A phenylalanine in a loop is the only aromatic residue at this site on a cupredoxin domain-containing protein from Sphaerotilaceae. Around it are several glutamates and a strand running through valine and leucine into a turn of mostly small residues. The binder is an 86-residue helical miniprotein. All structures and effects described here come from computation, and none has been confirmed by experiment.

Target sequence: MRRPVSWRRAAALLTLLMAPLGACRAELPGALLVLQNGRISPAQLELPAGQRLKLRLQNKGPGPIEFENLDLRIEKVLAEGGESFVVLAPMRPGRYRFVDEFHPDTGVFDLVIR

Starting binder sequence: FRRMRRVLREMREGRYKSRRRFKRAIIRALIEDIREAIIAAGGNGRYNQANHDIFSFYAMEARRLYDEERRRNPELFAGEEEDDEQ

Predicted structure:
């Protein structure tokens, strides 16, 4: 009798406190890049300066890709069907070009940081 | 990793005058060597994160070895100077 009532009141209070904890989960701002048929979609993206960013990569193929920007020291290689990500340190405003080194003529992605 | 070893041997013989051509060859070799290892272990050839990490390690190491060999044996890499190409 004492235990069931105290437990239910304590559970209700804990439930209320837990709801804000669930809402405190933060995710890095980012985007999904799909590499397919020698092209990167979207071909251009604008993201804010001064914060960490996460770019998710999906290689739909055919063949391997290498998502590269040497100035940022980014070289990510994926086999066909591979998925990965890169996390970018906070960057200055500017335009940063990434190239798929296996499809350099068509596999271009421009990241515009403002 | 027989394909990776073959590409490294060819590199030491001077068959890769261009860093870009070596990079492409070693990446393709590693991709297939790791895929075959996954299949041989009973997998379906799909990379998990650990396979990508192993790939990235060997790809970086192979590129370091190329740069070292080019510096130590420049004659093997002569004839394709990076001078004019931008």
């Amino acid at each position: 009798m004492r235990r069931p009532v105290s437990w239910r009141r304590a559970a209700a209070l804990l439930t209320l406190l837990m709801a804000p904890l669930g809402a405190c989960r933060a995710e890095l701002p980012g985007a999904l890049l799909v590499l397919q048929n020698g092209r990167i979609s979207p071909a251009q993206l604008e993201l804010p300066a001064g914060q960490r960013l996460k770019l998710r990569l999906q290689n739909k193929g055919p063949g391997p890709i290498e998502f590269e920007n040497l100035d940022l020291r980014i070289e990510k290689v994926l086999a066909e069907g591979g998925e990965s990500f890169v996390v970018l340190a906070p960057m200055r405003p500017g335009r940063y070009r990434f190239v798929d080194e296996f499809h350099p003529d068509t596999g271009v992605f421009d990241l515009v940081i403002r | 990793f027989r394909r990776m070893r073959r590409v490294l041997r060819e590199m030491r013989e001077g068959r890769y005058k261009s860093r870009r051509r070596f990079k492409r060859a070693i990446i393709r070799a590693l991709i297939e060597d790791i895929r075959e290892a996954i299949i041989a272990a009973g997998g379906n050839g799909r990379y998990n994160q650990a396979n990508h990490d192993i790939f990235s390690f060997y790809a970086m190491e192979a590129r370091r070895l190329y740069d070292e060999e080019r510096r130590r044996n420049p004659e093997l890499f002569a004839g394709e100077e990076e001078d004019d190409e931008q």

The starting binder has no reliably modelled position on the target. It is the first working design, the best so far, on which each mutant is built and against which it is compared. Substitutions are always in the binder.

Arg28Met is predicted to be deleterious. It removes a positive charge from the second helix, but neither version docks with confidence, so the comparison is uncertain and no contact explains it.

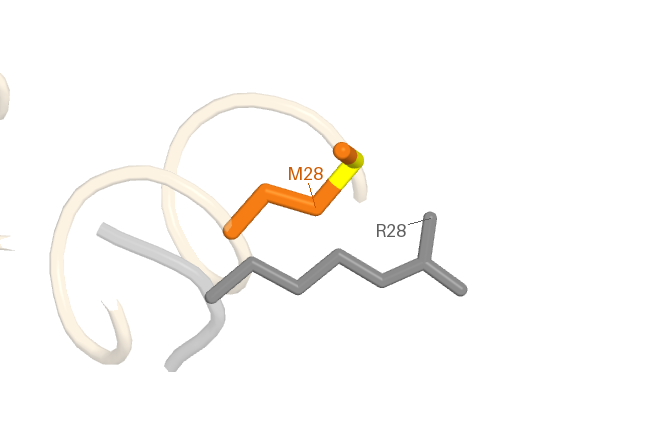
Arg28Met, with the old binder laid onto the new pose and no target residue near enough to draw; close-ups show the old side chain in gray, the new one in orange and target residues in blue. Only one of the repeated predictions is pictured each time, with dashes for its possible hydrogen bonds; the discussion ignores those that don't recur across predictions.

For Phe55Ala, the prediction is deleterious. An aromatic ring in the third helix shrinks to a methyl group. With the placement unresolved both before and after, it is unclear what the ring was doing.

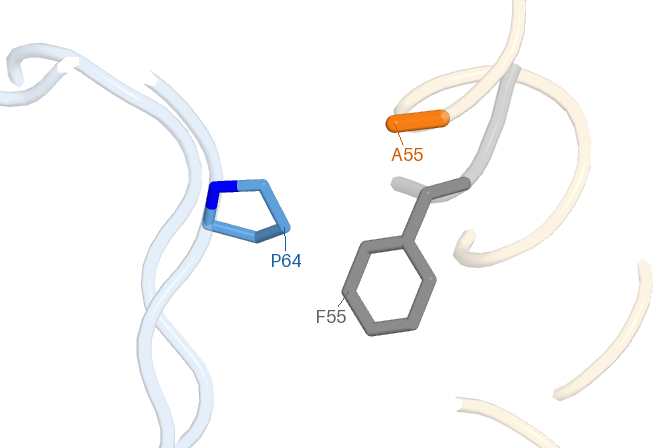
Phe55Ala near target Pro64, with the old binder laid onto the new pose.

Ile27Lys is also predicted to be deleterious. A branched hydrophobic side chain in the second helix becomes long and charged. Lysine might seem suited to an acidic site, yet the binder still finds no dependable placement, and the result is tentative.

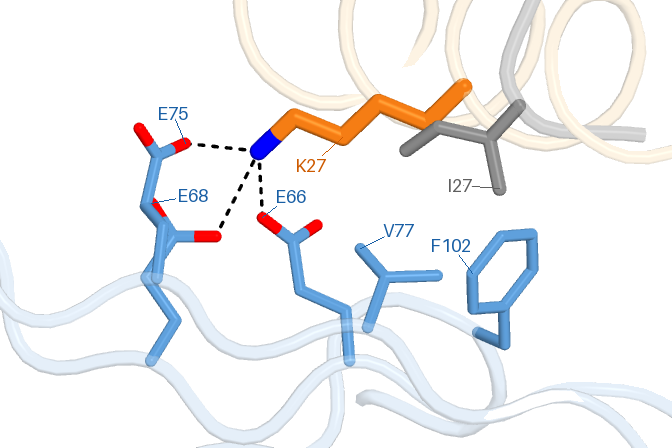
Ile27Lys with target Glu66, Glu68, Glu75, Val77 and Phe102.

Arg28Leu comes out as deleterious in the prediction. Like methionine, leucine makes this position nonpolar and leaves the docking uncertain, so there are no contacts to interpret. The starting sequence remains the working design.

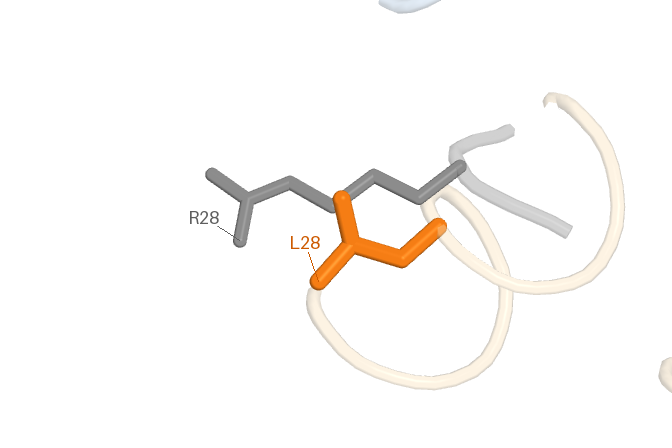
Arg28Leu, with the old binder laid onto the new pose and no target residue in range.

Ser56Pro is predicted to be beneficial. The binder now takes up a confident pose, although Pro56, in the third helix, only grazes target Glu75. So light a contact hardly explains the gain. Proline restricts the backbone and lacks an amide hydrogen, so it may reshape the helix and change how neighboring side chains are presented. This mutant becomes the working design.

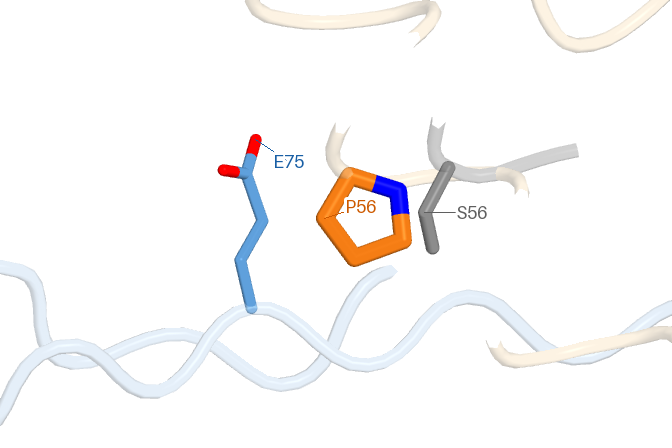
Ser56Pro beside target Glu75, with the old binder laid onto the new pose.

Arg28Met, made on this new background, is predicted to be deleterious. Arg28 lies against target Pro64 and Phe102, and with methionine the pose becomes unreliable. Arginine offers a flat, charged end that can rest against a ring. The results with methionine and leucine suggest that a nonpolar chain alone does not replace it.

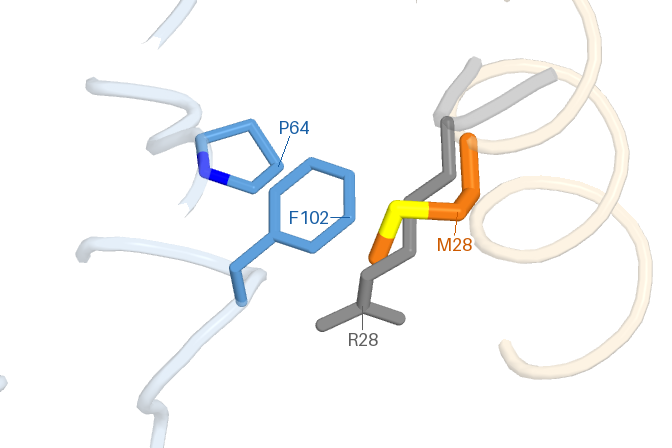
Arg28Met with target Pro64 and Phe102.

The prediction for Arg63Ile is beneficial. Arg63, in the third helix, formed a salt bridge with target Glu75, whereas isoleucine makes no lasting contact with the target. The binder shifts, and its second helix takes over: Arg19 and Lys23 both pair with Glu75, and Lys23 also settles against target Glu66. In exchange, Lys23 gives up target Glu101, and binder His52 leaves target Leu78. Removing one partner of Glu75 appears to free it for a better arrangement. Ile63 joins Pro56 in the working design.

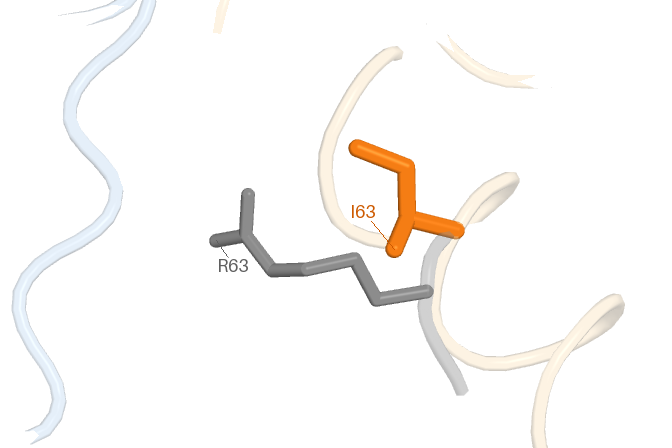
Arg63Ile, with the old binder laid onto the new pose and no target residue close enough to show.

Lys23Arg is predicted to be strongly deleterious. Lys23 rests against target Glu66 and forms salt bridges with Glu66, Glu68 and Glu75. Arginine keeps the bridges to Glu66 and Glu75 but loses Glu68 and the close packing. As the pose moves, binder Ile31 meets target Ala79, while the binder's Arg19, His52 and Phe55 part from Glu75, Gly81 and Leu78, respectively. The charge is unchanged, so shape is the likely cause: lysine's compact ammonium group may fit among the carboxylates where a broad guanidinium cannot.

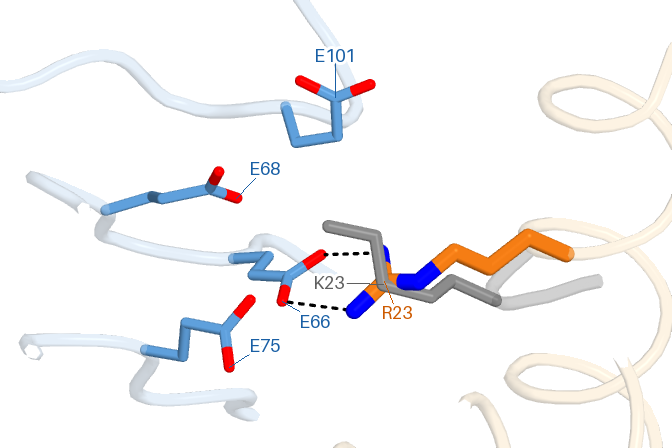
Lys23Arg with target Glu66, Glu68, Glu75 and Glu101.

With Met60Lys, the predicted effect is deleterious. Met60, in the third helix, brushes target Glu75 and Val77, and lysine keeps no steady contact with the target. A nearby glutamate does not guarantee a salt bridge, and the charged end may favor solvent over the surface that methionine touched.

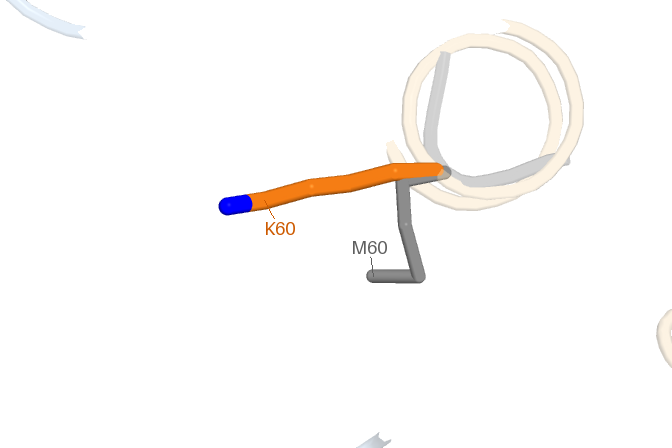
Met60Lys, with the old binder laid onto the new pose and no target residue within drawing range.

Tyr47Val is predicted to be highly deleterious. From the loop between the second and third helices, Tyr47 leans on target Ala79. With valine, the binder can no longer be placed confidently. The short, branched side chain probably lacks the reach and flat face needed to cover the alanine.

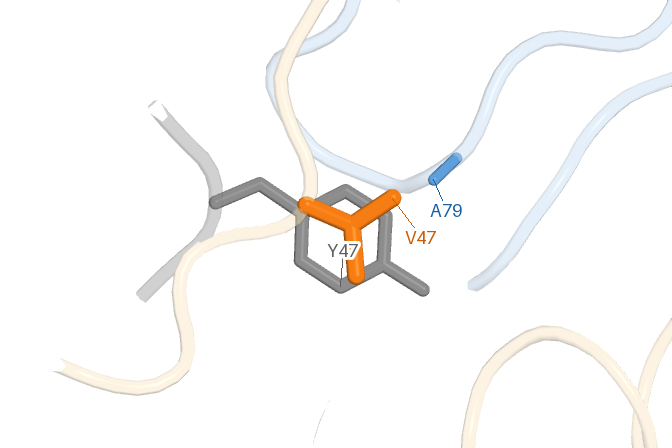
Tyr47Val beside target Ala79.

Arg24Met, too, has a strongly deleterious predicted effect. Arg24, in the second helix, donates a hydrogen bond to the backbone of target Glu101 and lies against Phe102. Methionine could offer nonpolar contact but cannot donate that bond, which may be why no trustworthy pose remains.

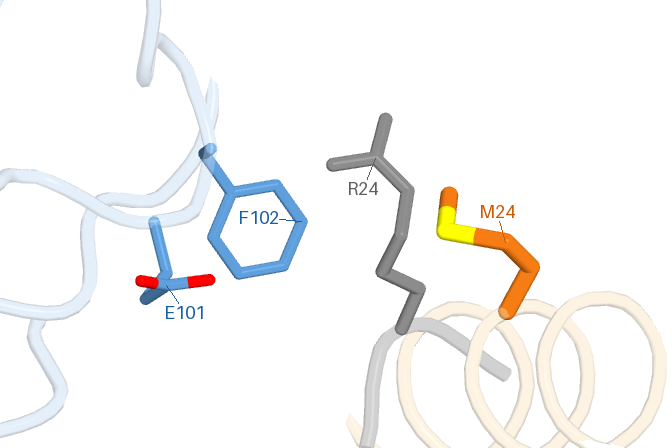
Arg24Met with target Glu101 and Phe102, the mutant laid onto the earlier design's pose.

Arg19Ala is predicted to be markedly deleterious. Alanine cannot keep the salt bridge that Arg19 makes with target Glu75, and the docking becomes uncertain. Because both charge and length are removed, this mutant alone cannot say which matters.

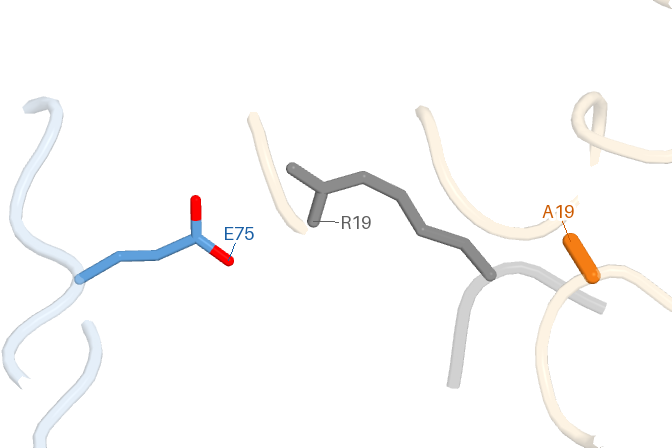
Arg19Ala with target Glu75, the mutant laid onto the earlier design's pose.

Arg19Ile is likewise predicted to be strongly deleterious. Isoleucine is bulkier than alanine, yet the pose is again unresolved. Together these mutants suggest that position 19 needs a charge able to reach target Glu75, and that hydrophobic bulk is no substitute.

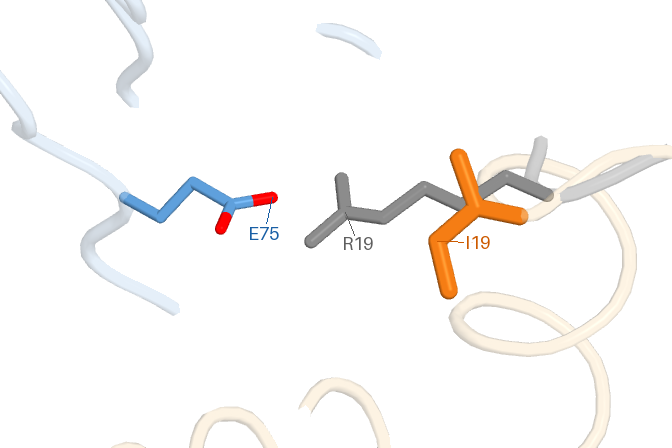
Arg19Ile with target Glu75, the mutant laid onto the earlier design's pose.

Tyr47Phe is predicted to be strongly beneficial. The ring stays against target Ala79, and binder His52 now contacts that alanine too. Only a hydroxyl is removed, which may spare the cost of burying a polar group or let the loop sit more snugly. Taken with the valine result, this points to the aromatic ring as the useful part. Phe47 is carried into the working design.

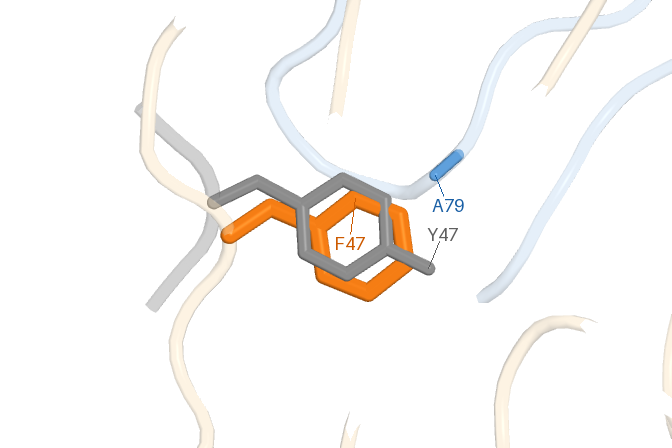
Tyr47Phe beside target Ala79.

For Met4Val, the predicted effect is strongly deleterious. Neither side chain, in the first helix, has a persistent contact with the target, yet the pose shifts. The binder's Ile31, Gln49 and His52 pick up target Ala79, Phe85 and Leu78, respectively. Meanwhile Arg19 loses its bridge to Glu75, Lys23 its packing against Glu66, and binder Ile27 its contact with Pro64. Local contacts do not explain this, though valine is a poorer helix former than methionine and may disturb the binder's fold.

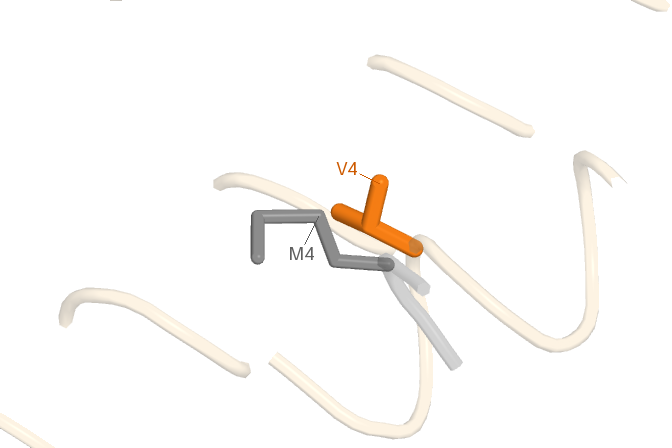
Met4Val, with no target residue near enough to be drawn.

Met60Gln is predicted to be deleterious. Methionine, which by now rests against target Glu75, gives way to an amide that hydrogen-bonds to that residue's backbone. Binder His52 also loses touch with target Ala79. The new bond does not appear to repay these losses. Both lysine and glutamine fare worse here, suggesting a preference for a nonpolar side chain even beside a glutamate.

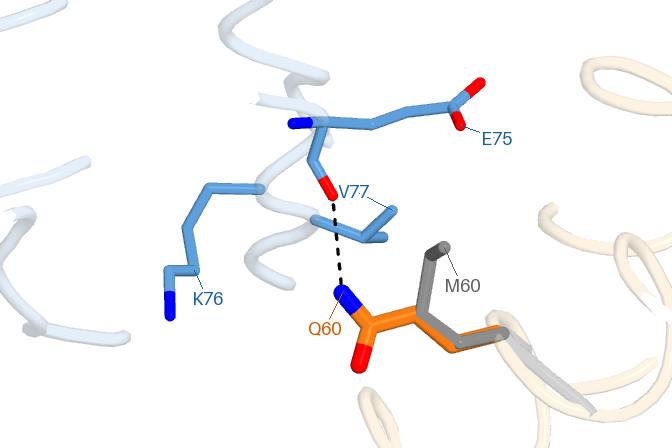
Met60Gln with target Glu75, Lys76 and Val77.

His52Met proves strongly deleterious in the prediction. His52, in the third helix, spans target Ala79, Gly81 and Gly82, while methionine retains only Gly81. A new contact between binder Ala59 and target Val77 does not compensate. Glycines leave their backbone exposed, and a flat ring plausibly covers it better than a flexible chain does.

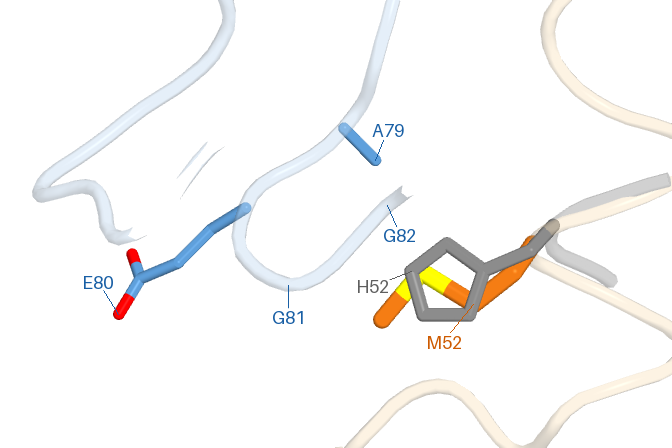
His52Met with target Ala79, Glu80, Gly81 and Gly82.

Lys23Arg, now in the presence of Phe47, is again predicted to be strongly deleterious. Arginine once more bridges target Glu66 and Glu75 but misses Glu68. In the shifted pose, the binder's Arg28, Ile31 and His52 gain Pro64, Ala79 and Leu78, respectively, while Arg19 loses Glu75, Ile27 loses Pro64 and His52 loses Gly81. The repeat on another background supports a specific fit for lysine.

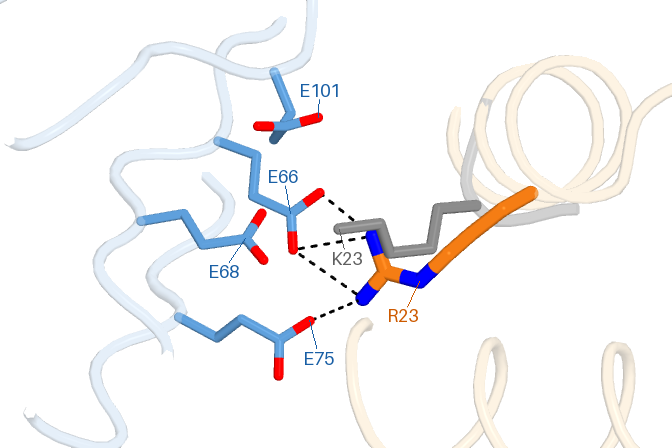
Lys23Arg among target Glu66, Glu68, Glu75 and Glu101.

Phe55Trp is predicted to be highly deleterious. Both rings lie along target Val77, Leu78 and Ala79, and the only other change is that binder Ile31 reaches Ala79, so the contacts leave the penalty unexplained. The larger indole may crowd the interface. With the tentative alanine result, this suggests that phenylalanine is close to the preferred size.

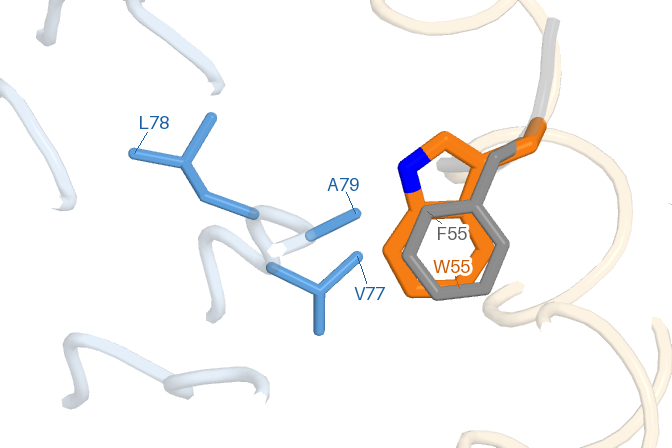
Phe55Trp with target Val77, Leu78 and Ala79.

The best design overall carries Tyr47Phe, Ser56Pro and Arg63Ile. It is predicted to be far better than the start and has a confidently modelled interface.

Final binder sequence: FRRMRRVLREMREGRYKSRRRFKRAIIRALIEDIREAIIAAGGNGRFNQANHDIFPFYAMEAIRLYDEERRRNPELFAGEEEDDEQ

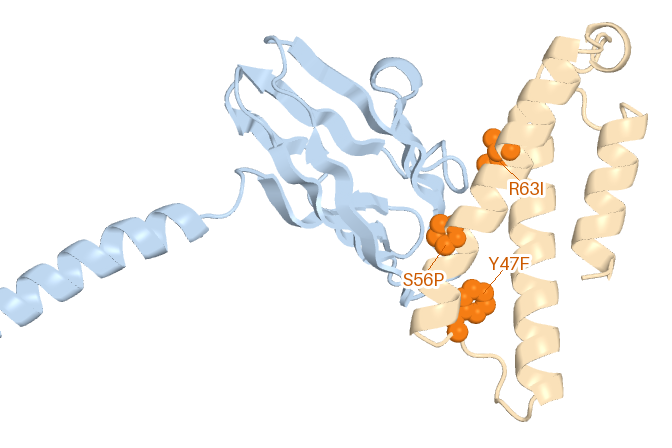
The whole final complex, with the target in pale blue, the binder in pale orange and the side chains that differ from the start as orange spheres.

For this target, the predictions favor a basic second helix facing the glutamates. Arg19 pairs with target Glu75, and position 23 wants lysine specifically, to engage Glu66, Glu68 and Glu75 together. Arg24 hydrogen-bonds to the backbone of target Glu101 and Phe102, and both it and Arg28 lie against Phe102. Binder Arg20, never varied, bridges to Glu101 and rests on Pro104. Hydrophobic side chains complete this face, with Ile27 against target Pro64, Val77 and Phe102, and Ile31, also unvaried, against Pro64.

Along the target's stretch from Val77 to Gly82, the predictions favor flat rings of moderate size: phenylalanine at binder positions 47 and 55, and histidine at 52. They also favor nonpolar methionine at 60, while Pro56, Ile63 and Met4 seem to help indirectly. They weigh against nonpolar replacements for the arginines at 19, 24 and 28, arginine at 23 or 63, polar residues at 60, and any tested change that removes or enlarges those rings.